The target is the bacterial endoribonuclease YoeB: MPIDFLDEAWEEYIAWQNEDRKTVKRINHIILSINRDGLDKGLGRPEHLKYQDGWSSRINSKDRLVYAMKDSHLIIVACKNHYK

The starting design is a 93-residue minibinder: MREFEITVNYYDIKTKKKIRLVFYVTSEKQTGDPIPEELVKRLKAVIKELSYADKDDVERKLKYTAAITLVLNQNVLPSTLKVKVKLVEETNQ

This is the structural model for those sequences.
């Protein structure tokens, strides 16, 4: 499954490489679980977003992975800060 | 009542044009390229429900709403999408 990072999400992901490699591993593990098990069944207790056709999974207490699916591509919208 | 300015930039894969627009959610004023009607609807729904929420929470919700709606409904090259949101006016009505 192809993965596309939005510009800001890519910047956040790269920043994690320099701040906390454990968080990078967690993000990667969540993405792999989405690819394997589907949007609603991956790691981090995925929740459907209220106003958009997208999902939010828990990275840690403060941060969420926000993503959507388009044409069999997983779109990564954000991977830092809390999104409700 | 609060006013939020949304600035959007992206490359449209289909038309091969750079899209640039500014939209004001409450007044519905716009400049630059046309804003998709579906996006207007979703942004207004966010503002209506979050009228009492902290400005940073509203800005973040508007940003991700715009980003997801655009990438799902337009021909956005994902790596080029930039969405900025800021509170530009606040009145007590």
């Amino acid at each position: 499954m192809p993965i596309d990072f939005l510009d800001e999400a890519w910047e956040e992901y790269i920043a994690w490489q320099n701040e906390d490699r454990k968080t990078v591993k967690r993000i990667n593990h969540i993405i792999l679980s989405i690819n394997r098990d589907g949007l609603d069944k991956g790691l981090g207790r995925p929740e459907h977003l209220k106003y958009q056709d997208g999902w939010s999974s828990r990275i840690n207490s403060k941060d969420r992975l926000v993503y959507a699916m388009k044409d069999s591509h997983l779109i990564i919208v954000a991977c830092k800060n809390h999104y409700k | 009542m609060r006013e939020f300015e949304i600035t959007v930039n992206y490359y449209d894969i289909k038309t091969k044009k750079k899209i640039r627009l500014v939209f004001y959610v409450t007044s519905e004023k716009q400049t630059g390229d046309p804003i998709p009607e579906e996006l207007v609807k979703r942004l207004k729904a966010v503002i209506k429900e979050l009228s009492y929420a902290d400005k940073d929470d509203v800005e973040r919700k508007l940003k991700y709403t715009a980003a997801i709606t655009l990438v799902l409904n337009q021909n956005v090259l994902p790596s080029t999408l930039k969405v900025k949101v800021k509170l530009v006016e606040e009145t007590n009505q």

All structures and effects described here are computed predictions, and none has been tested in the lab.

## Lys63→Ile/Tyr64→Met

What does Lys63→Ile/Tyr64→Met in the binder's second helix do to binding? Very little, according to the prediction, so the starting design remains the running best.

Ile63 cannot keep the lysine's salt bridge to the target's Glu8. Met64 still lies against the target's Val77 and Tyr83, as the tyrosine did, and trades Ala78 for Val66. With both mutations made together, a neutral result could hide opposing effects.

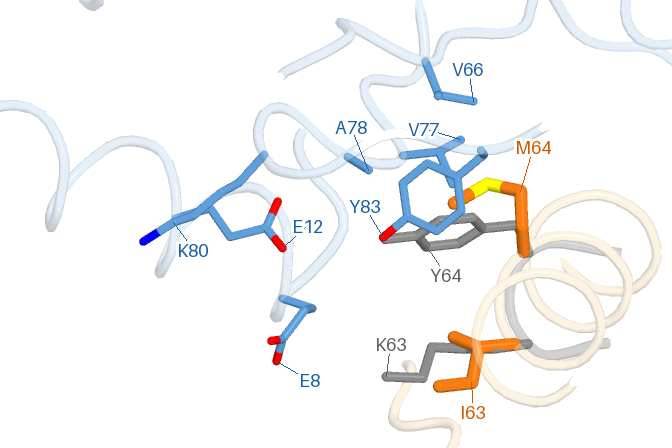
Lys63→Ile/Tyr64→Met near the target's Glu8, Val66, Val77 and Tyr83, with old side chains in gray, new ones in orange and target residues in blue. These views use one predicted model apiece and draw its polar contacts as dashes; the description keeps to bonds found in a majority of the models.

## Leu72→Asp

Is the binder worse than the running best after Leu72→Asp? Yes, it is predicted to bind far worse.

Leu72, late in the second helix, rests against the target's Asp53 and Ala68. Aspartate removes that nonpolar surface and would put a negative charge beside another, which may be why the mutant cannot be placed reliably on YoeB.

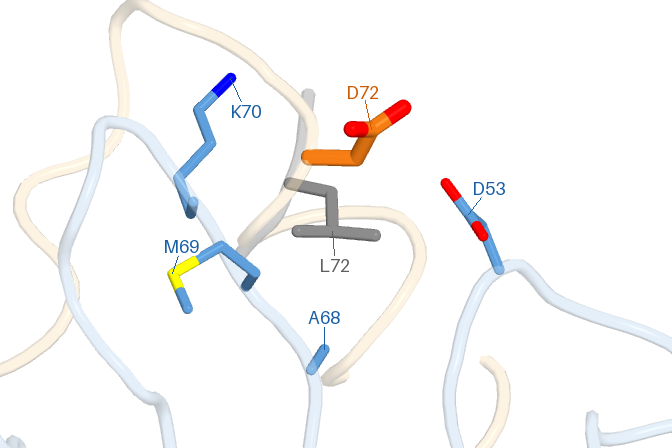
Leu72→Asp beside the target's Asp53, Ala68 and Lys70.

## Ile68→Met/Leu72→Gly

Is Ile68→Met/Leu72→Gly likely to hurt the interaction? Yes, the prediction says it does.

The binder's Ile68 touches the target's Gln52 and Val77, one helical turn from Leu72. Methionine is more flexible than isoleucine, while glycine has no side chain and tends to destabilize helices. Either could be responsible, and the mutant's modelled position is too uncertain to reveal new contacts.

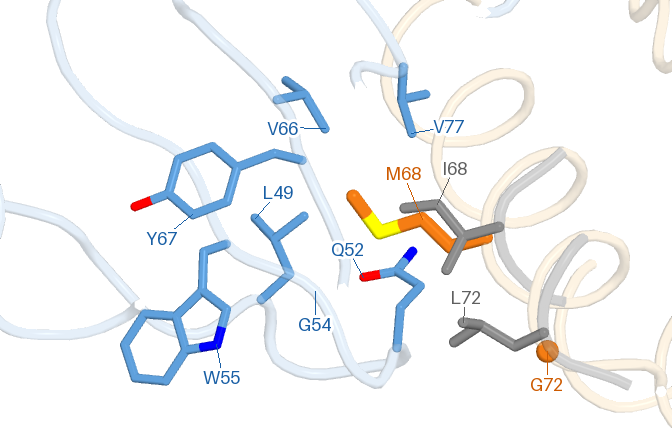
Ile68→Met/Leu72→Gly with the target's Gln52, Gly54 and Val77.

## Lys63→Ile

Does Lys63→Ile on its own make this a weaker binder? Yes, it is predicted to be much weaker.

The charge that paired with the target's Glu8 is gone, and no convincing bound arrangement emerges. Yet the same mutation was tolerated alongside Tyr64→Met. The salt bridge therefore seems to matter while the binder has Tyr64, though the contacts do not explain how methionine compensates.

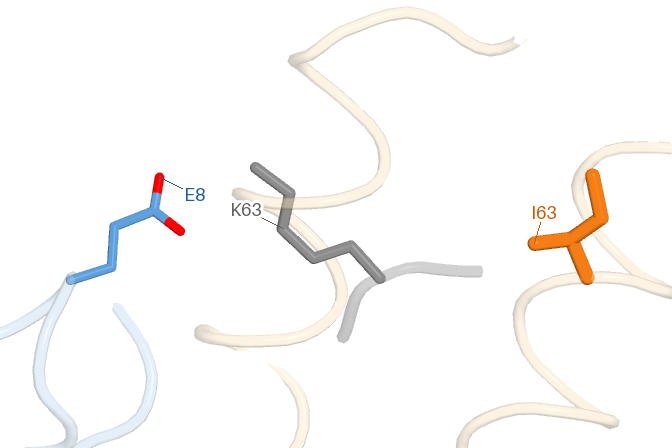
Lys63→Ile overlaid on the earlier design's pose, near the target's Glu8.

## Lys82→Arg

What consequence does Lys82→Arg have for binding? Predicted binding becomes stronger, and this mutant becomes the running best.

On the binder's fourth strand, Lys82 forms a salt bridge with the target's Asp7. Arginine keeps it, lies against Asp7 and also bridges to the target's Glu11, probably because its broad guanidinium group can serve neighboring carboxylates. Next door, the binder's Leu81 gains a backbone-to-backbone hydrogen bond with Asp7.

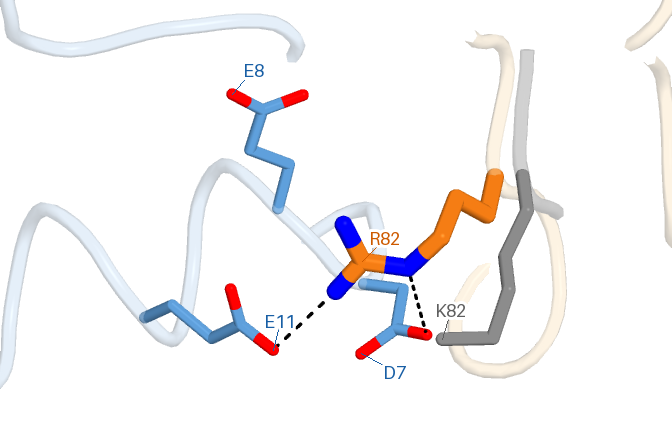
Lys82→Arg beside the target's Asp7, Glu8 and Glu11.

## Arg82→Pro

Does Arg82→Pro leave the binder worse than the running best? Yes, it is expected to bind far worse.

Proline has no charge to offer the target's Asp7 and Glu11. It also lacks a backbone NH and fits poorly in most strands, so it may distort this part of the binder. No dependable complex is predicted.

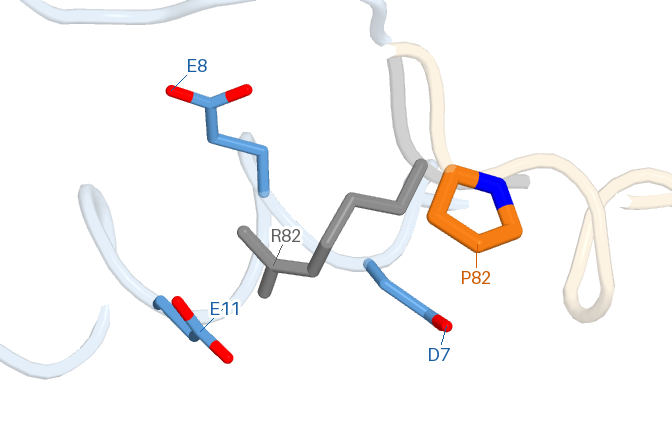
Arg82→Pro with the target's Asp7, Glu8 and Glu11.

## Ile68→Val/Leu72→Val

Would Ile68→Val/Leu72→Val harm the interaction with the target? Yes, the modelled interaction is weaker.

Both binder side chains stay hydrophobic but become shorter. Val68 keeps the target's Gln52 and Val77 and adds Asp53, whereas Val72 stays by Asp53, loses Ala68 and meets Lys70 through a backbone hydrogen bond in place of packing. Backbone hydrogen bonds from the binder's Val71 and Leu81 also disappear. The fit may be looser, but neither valine can be blamed separately.

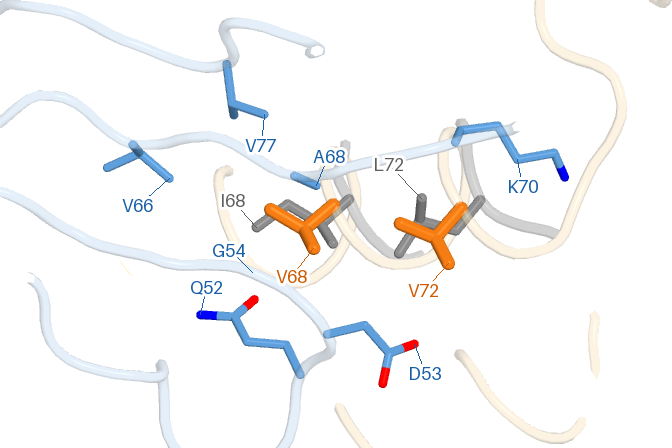
Ile68→Val/Leu72→Val among the target's Gln52, Asp53, Ala68, Lys70 and Val77.

## Val71→Tyr

Is this a weaker binder with Val71→Tyr? Yes, far weaker in the prediction.

Val71, on the binder's second helix, nestles against the target's Ile75 while its backbone hydrogen-bonds to the target's Lys70. A tyrosine ring is probably too bulky for that spot, although the mutant has no trustworthy placement in which to check.

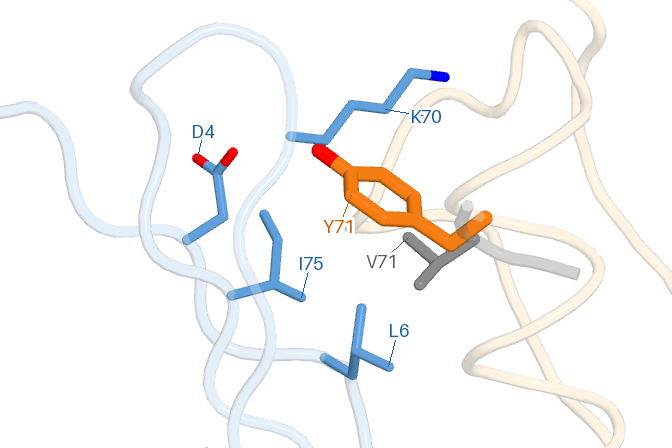
Val71→Tyr near the target's Leu6, Lys70 and Ile75.

## Arg82→Phe

How does Arg82→Phe affect binding? Computed binding becomes much weaker.

Phenylalanine finds no lasting contact where arginine paired with the target's Asp7 and Glu11, and the binder's Leu81 loses its backbone bond to Asp7. As with proline, the result suggests that this acidic patch needs a positive charge, for which bulk is no substitute.

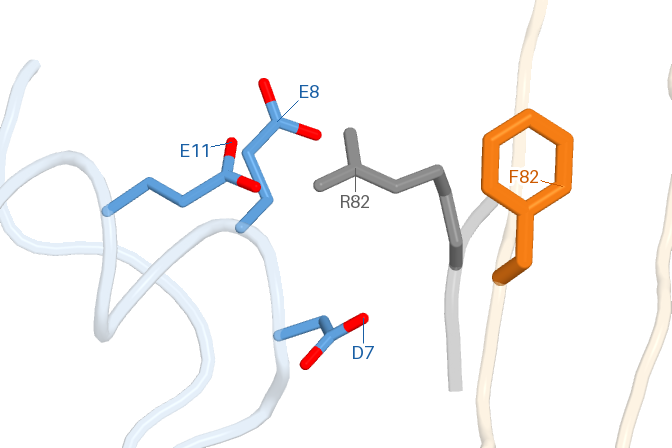
Arg82→Phe next to the target's Asp7, Glu8 and Glu11.

## Leu81→Phe

Is the Leu81→Phe mutant a worse binder than the running best? No, it is predicted to bind better, and Phe81 is carried forward with Arg82.

Like leucine, the new loop residue leans on the target's Leu6 and keeps the backbone bond to Asp7. The binder's Val71 now reaches Leu6 too, while its Ile68 shifts from the target's Val77 to Gly54. The larger ring plausibly fills out a hydrophobic cluster around Leu6.

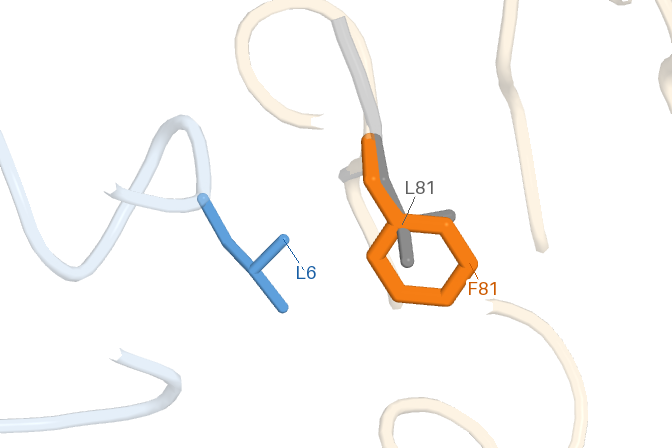
Leu81→Phe beside the target's Leu6.

## Ile68→Leu/Pro78→Met

Should we expect Ile68→Leu/Pro78→Met to hurt the interaction? Yes, the predicted damage is large.

Leu68 keeps the target's Gln52 and exchanges Gly54 for Val77. In the binder's loop, Pro78 sat against the target's Asp4, but Met78 turns to Leu6 and Ile75. Meanwhile, the binder's Val71 loses Ile75 and its Phe81 loses the backbone bond to Asp7. Methionine may be displacing its neighbors, though the leucine could contribute as well.

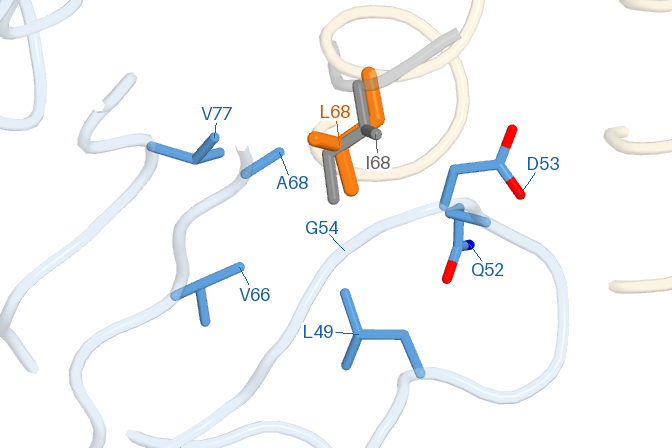
Ile68→Leu with the target's Gln52, Gly54 and Val77.

## Ile68→Ala

Does Ile68→Ala weaken the binder's hold on the target? Yes, the modelled hold is far weaker.

In the running best, Ile68 fits against the target's Gln52 and Gly54. Alanine suits a helix, but its methyl group probably leaves a hollow in the interface, and the prediction settles on no clear binding position.

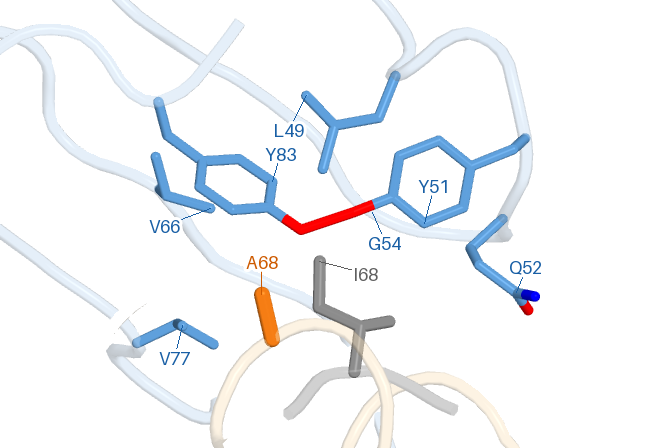
Ile68→Ala near the target's Gln52, Gly54, Val66 and Val77.

## Arg60→Thr/Ser79→Arg

What happens to binding with Arg60→Thr/Ser79→Arg? It is predicted to become much weaker.

Arg60, on the binder's second helix, touches and hydrogen-bonds to the target's Asn81, while the binder's loop residue Ser79 only grazes the target's Phe5 and Asp7. Threonine may be too short for the first role, or arginine too large for the second. The mutant's placement is uncertain, and the effects cannot be separated.

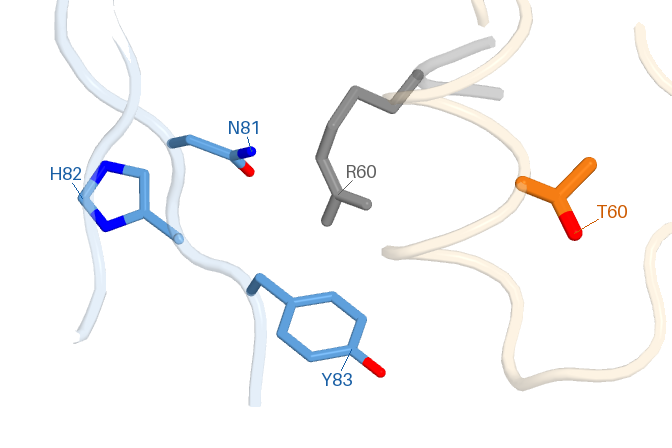
Arg60→Thr overlaid on the earlier design's pose, with the target's Asn81, His82 and Tyr83.

## Tyr64→Ser

Does the binder fall behind the running best after Tyr64→Ser? Yes, it is expected to bind worse.

The tyrosine covers the target's Val66 and Ala78, whereas serine merely brushes Gln52. The binder's Ile68 regains the target's Val77, but that evidently does not make up the difference. Since methionine was tolerated here in a paired mutant, nonpolar bulk may matter more than the hydroxyl.

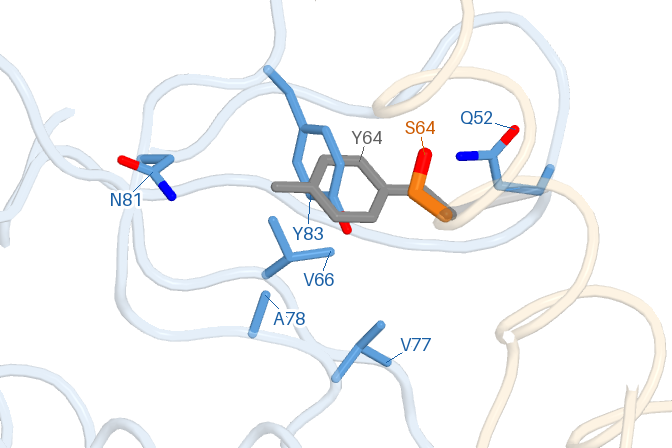
Tyr64→Ser among the target's Gln52, Val66 and Ala78.

## Glu49→Asp/Lys61→Glu

Is Glu49→Asp/Lys61→Glu likely to damage the interaction? No, it is predicted to help, and both mutations join the running best.

On the binder's first helix, the shorter Asp49 keeps the salt bridge to the target's Lys50 and the hydrogen bond and packing with Tyr51, giving up only its packing against Lys50. On the second helix, Lys61 had no steady partner in the running best, and Glu61 just skims the target's Tyr51.

Elsewhere, the binder's Asp56, Ile68 and Arg82 gain contact with the target's Tyr83, Val77 and Glu8, respectively, while its Ala45 and Leu72 lose Tyr51 and Ala68. The interface may be settling into a better fit, but neither mutation can take the credit alone.

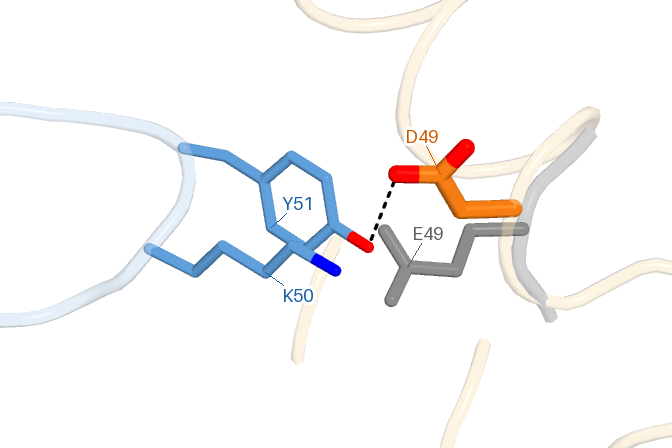
Glu49→Asp beside the target's Lys50 and Tyr51.

## Leu72→Lys/Phe81→Asp

Might Leu72→Lys/Phe81→Asp make this a weaker binder? Yes, a far weaker one by prediction.

Where leucine rested against the target's Asp53 and Lys70, Lys72 makes a salt bridge to Asp53 and a hydrogen bond to the backbone of Met69. Asp81, however, hardly reaches the target's Leu6 and loses the backbone bond to Asp7. The binder's Thr65, Gln74 and Pro78 lose contacts too. The new charge pair apparently cannot repay those losses.

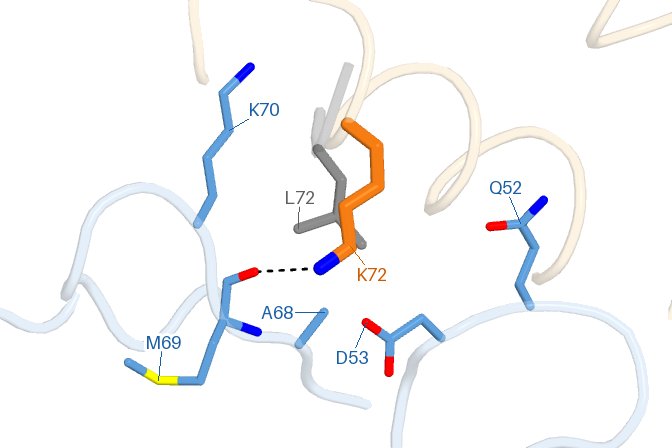
Leu72→Lys with the target's Asp53, Met69 and Lys70.

## Val46→Tyr/Ala67→Trp

What effect does Val46→Tyr/Ala67→Trp have on binding? Modelled binding drops sharply.

Val46, on the binder's first helix, sits against the target's Tyr51, and Ala67, on the second, lightly touches the target's Leu6 and Val77. Light contact need not mean spare room. Either large ring could crowd the interface, and no credible complex emerges to show which.

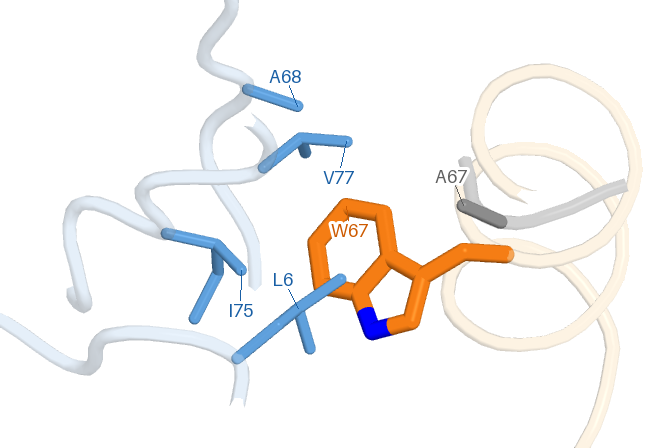
Ala67→Trp near the target's Leu6, Ile75 and Val77.

## Asp56→Leu

Is the binder any worse than the running best with Asp56→Leu? No, it is predicted to bind about the same, and Asp56 stays.

Both side chains, early in the binder's second helix, lie against the target's Tyr83, so charge seems unimportant there. The binder's Ala45 and Leu72 recover their contacts with the target's Tyr51 and Ala68, without a clear benefit.

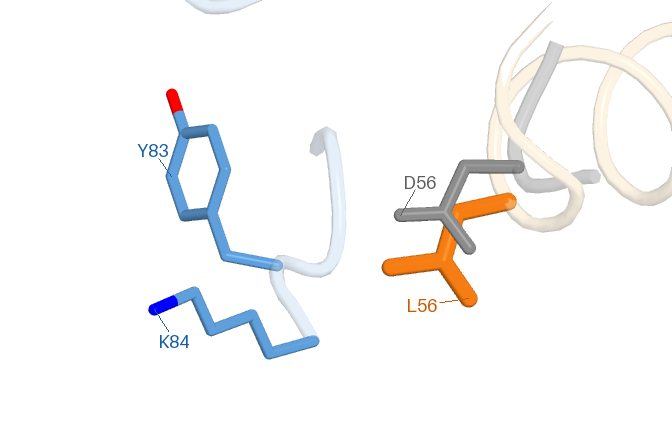
Asp56→Leu beside the target's Tyr83 and Lys84.

## What YoeB wants from a binder

The best design overall carries Glu49→Asp/Lys61→Glu/Leu81→Phe/Lys82→Arg and is predicted to bind far better than the start, in a confidently modelled complex.

Its sequence is: MREFEITVNYYDIKTKKKIRLVFYVTSEKQTGDPIPEELVKRLKAVIKDLSYADKDDVERELKYTAAITLVLNQNVLPSTFRVKVKLVEETNQ

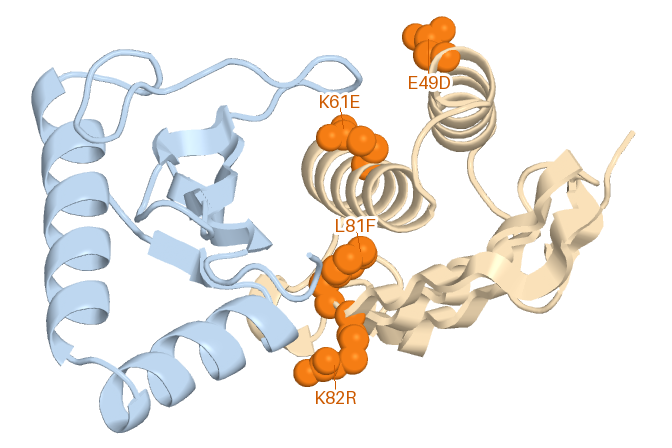
The whole final complex, with the target in pale blue, the binder in pale orange and side chains that differ from the start as orange spheres.

The predictions favor a closely fitted hydrophobic face on the binder's second helix. That means a large side chain at 64 over the target's Val66 and Ala78, isoleucine at 68 against Gln52, Gly54 and Val77, a compact valine at 71 by Leu6 and Ile75, and leucine at 72 by Asp53 and Lys70. Phenylalanine at binder position 81 extends this surface over the target's Leu6.

Around that face, they favor complementary charges: the binder's Arg82 for the target's Asp7 and Glu11, its Lys63 for Glu8, at least alongside Tyr64, and an acid at 49 for Lys50 and Tyr51. Asp49 is supported only in combination with the binder's Glu61, while position 56 accepts either aspartate or leucine.

In the binder, the predictions argue against very small side chains at 64 or 68, a bulky ring at 71, an acid at 72 and the loss of positive charge at 82.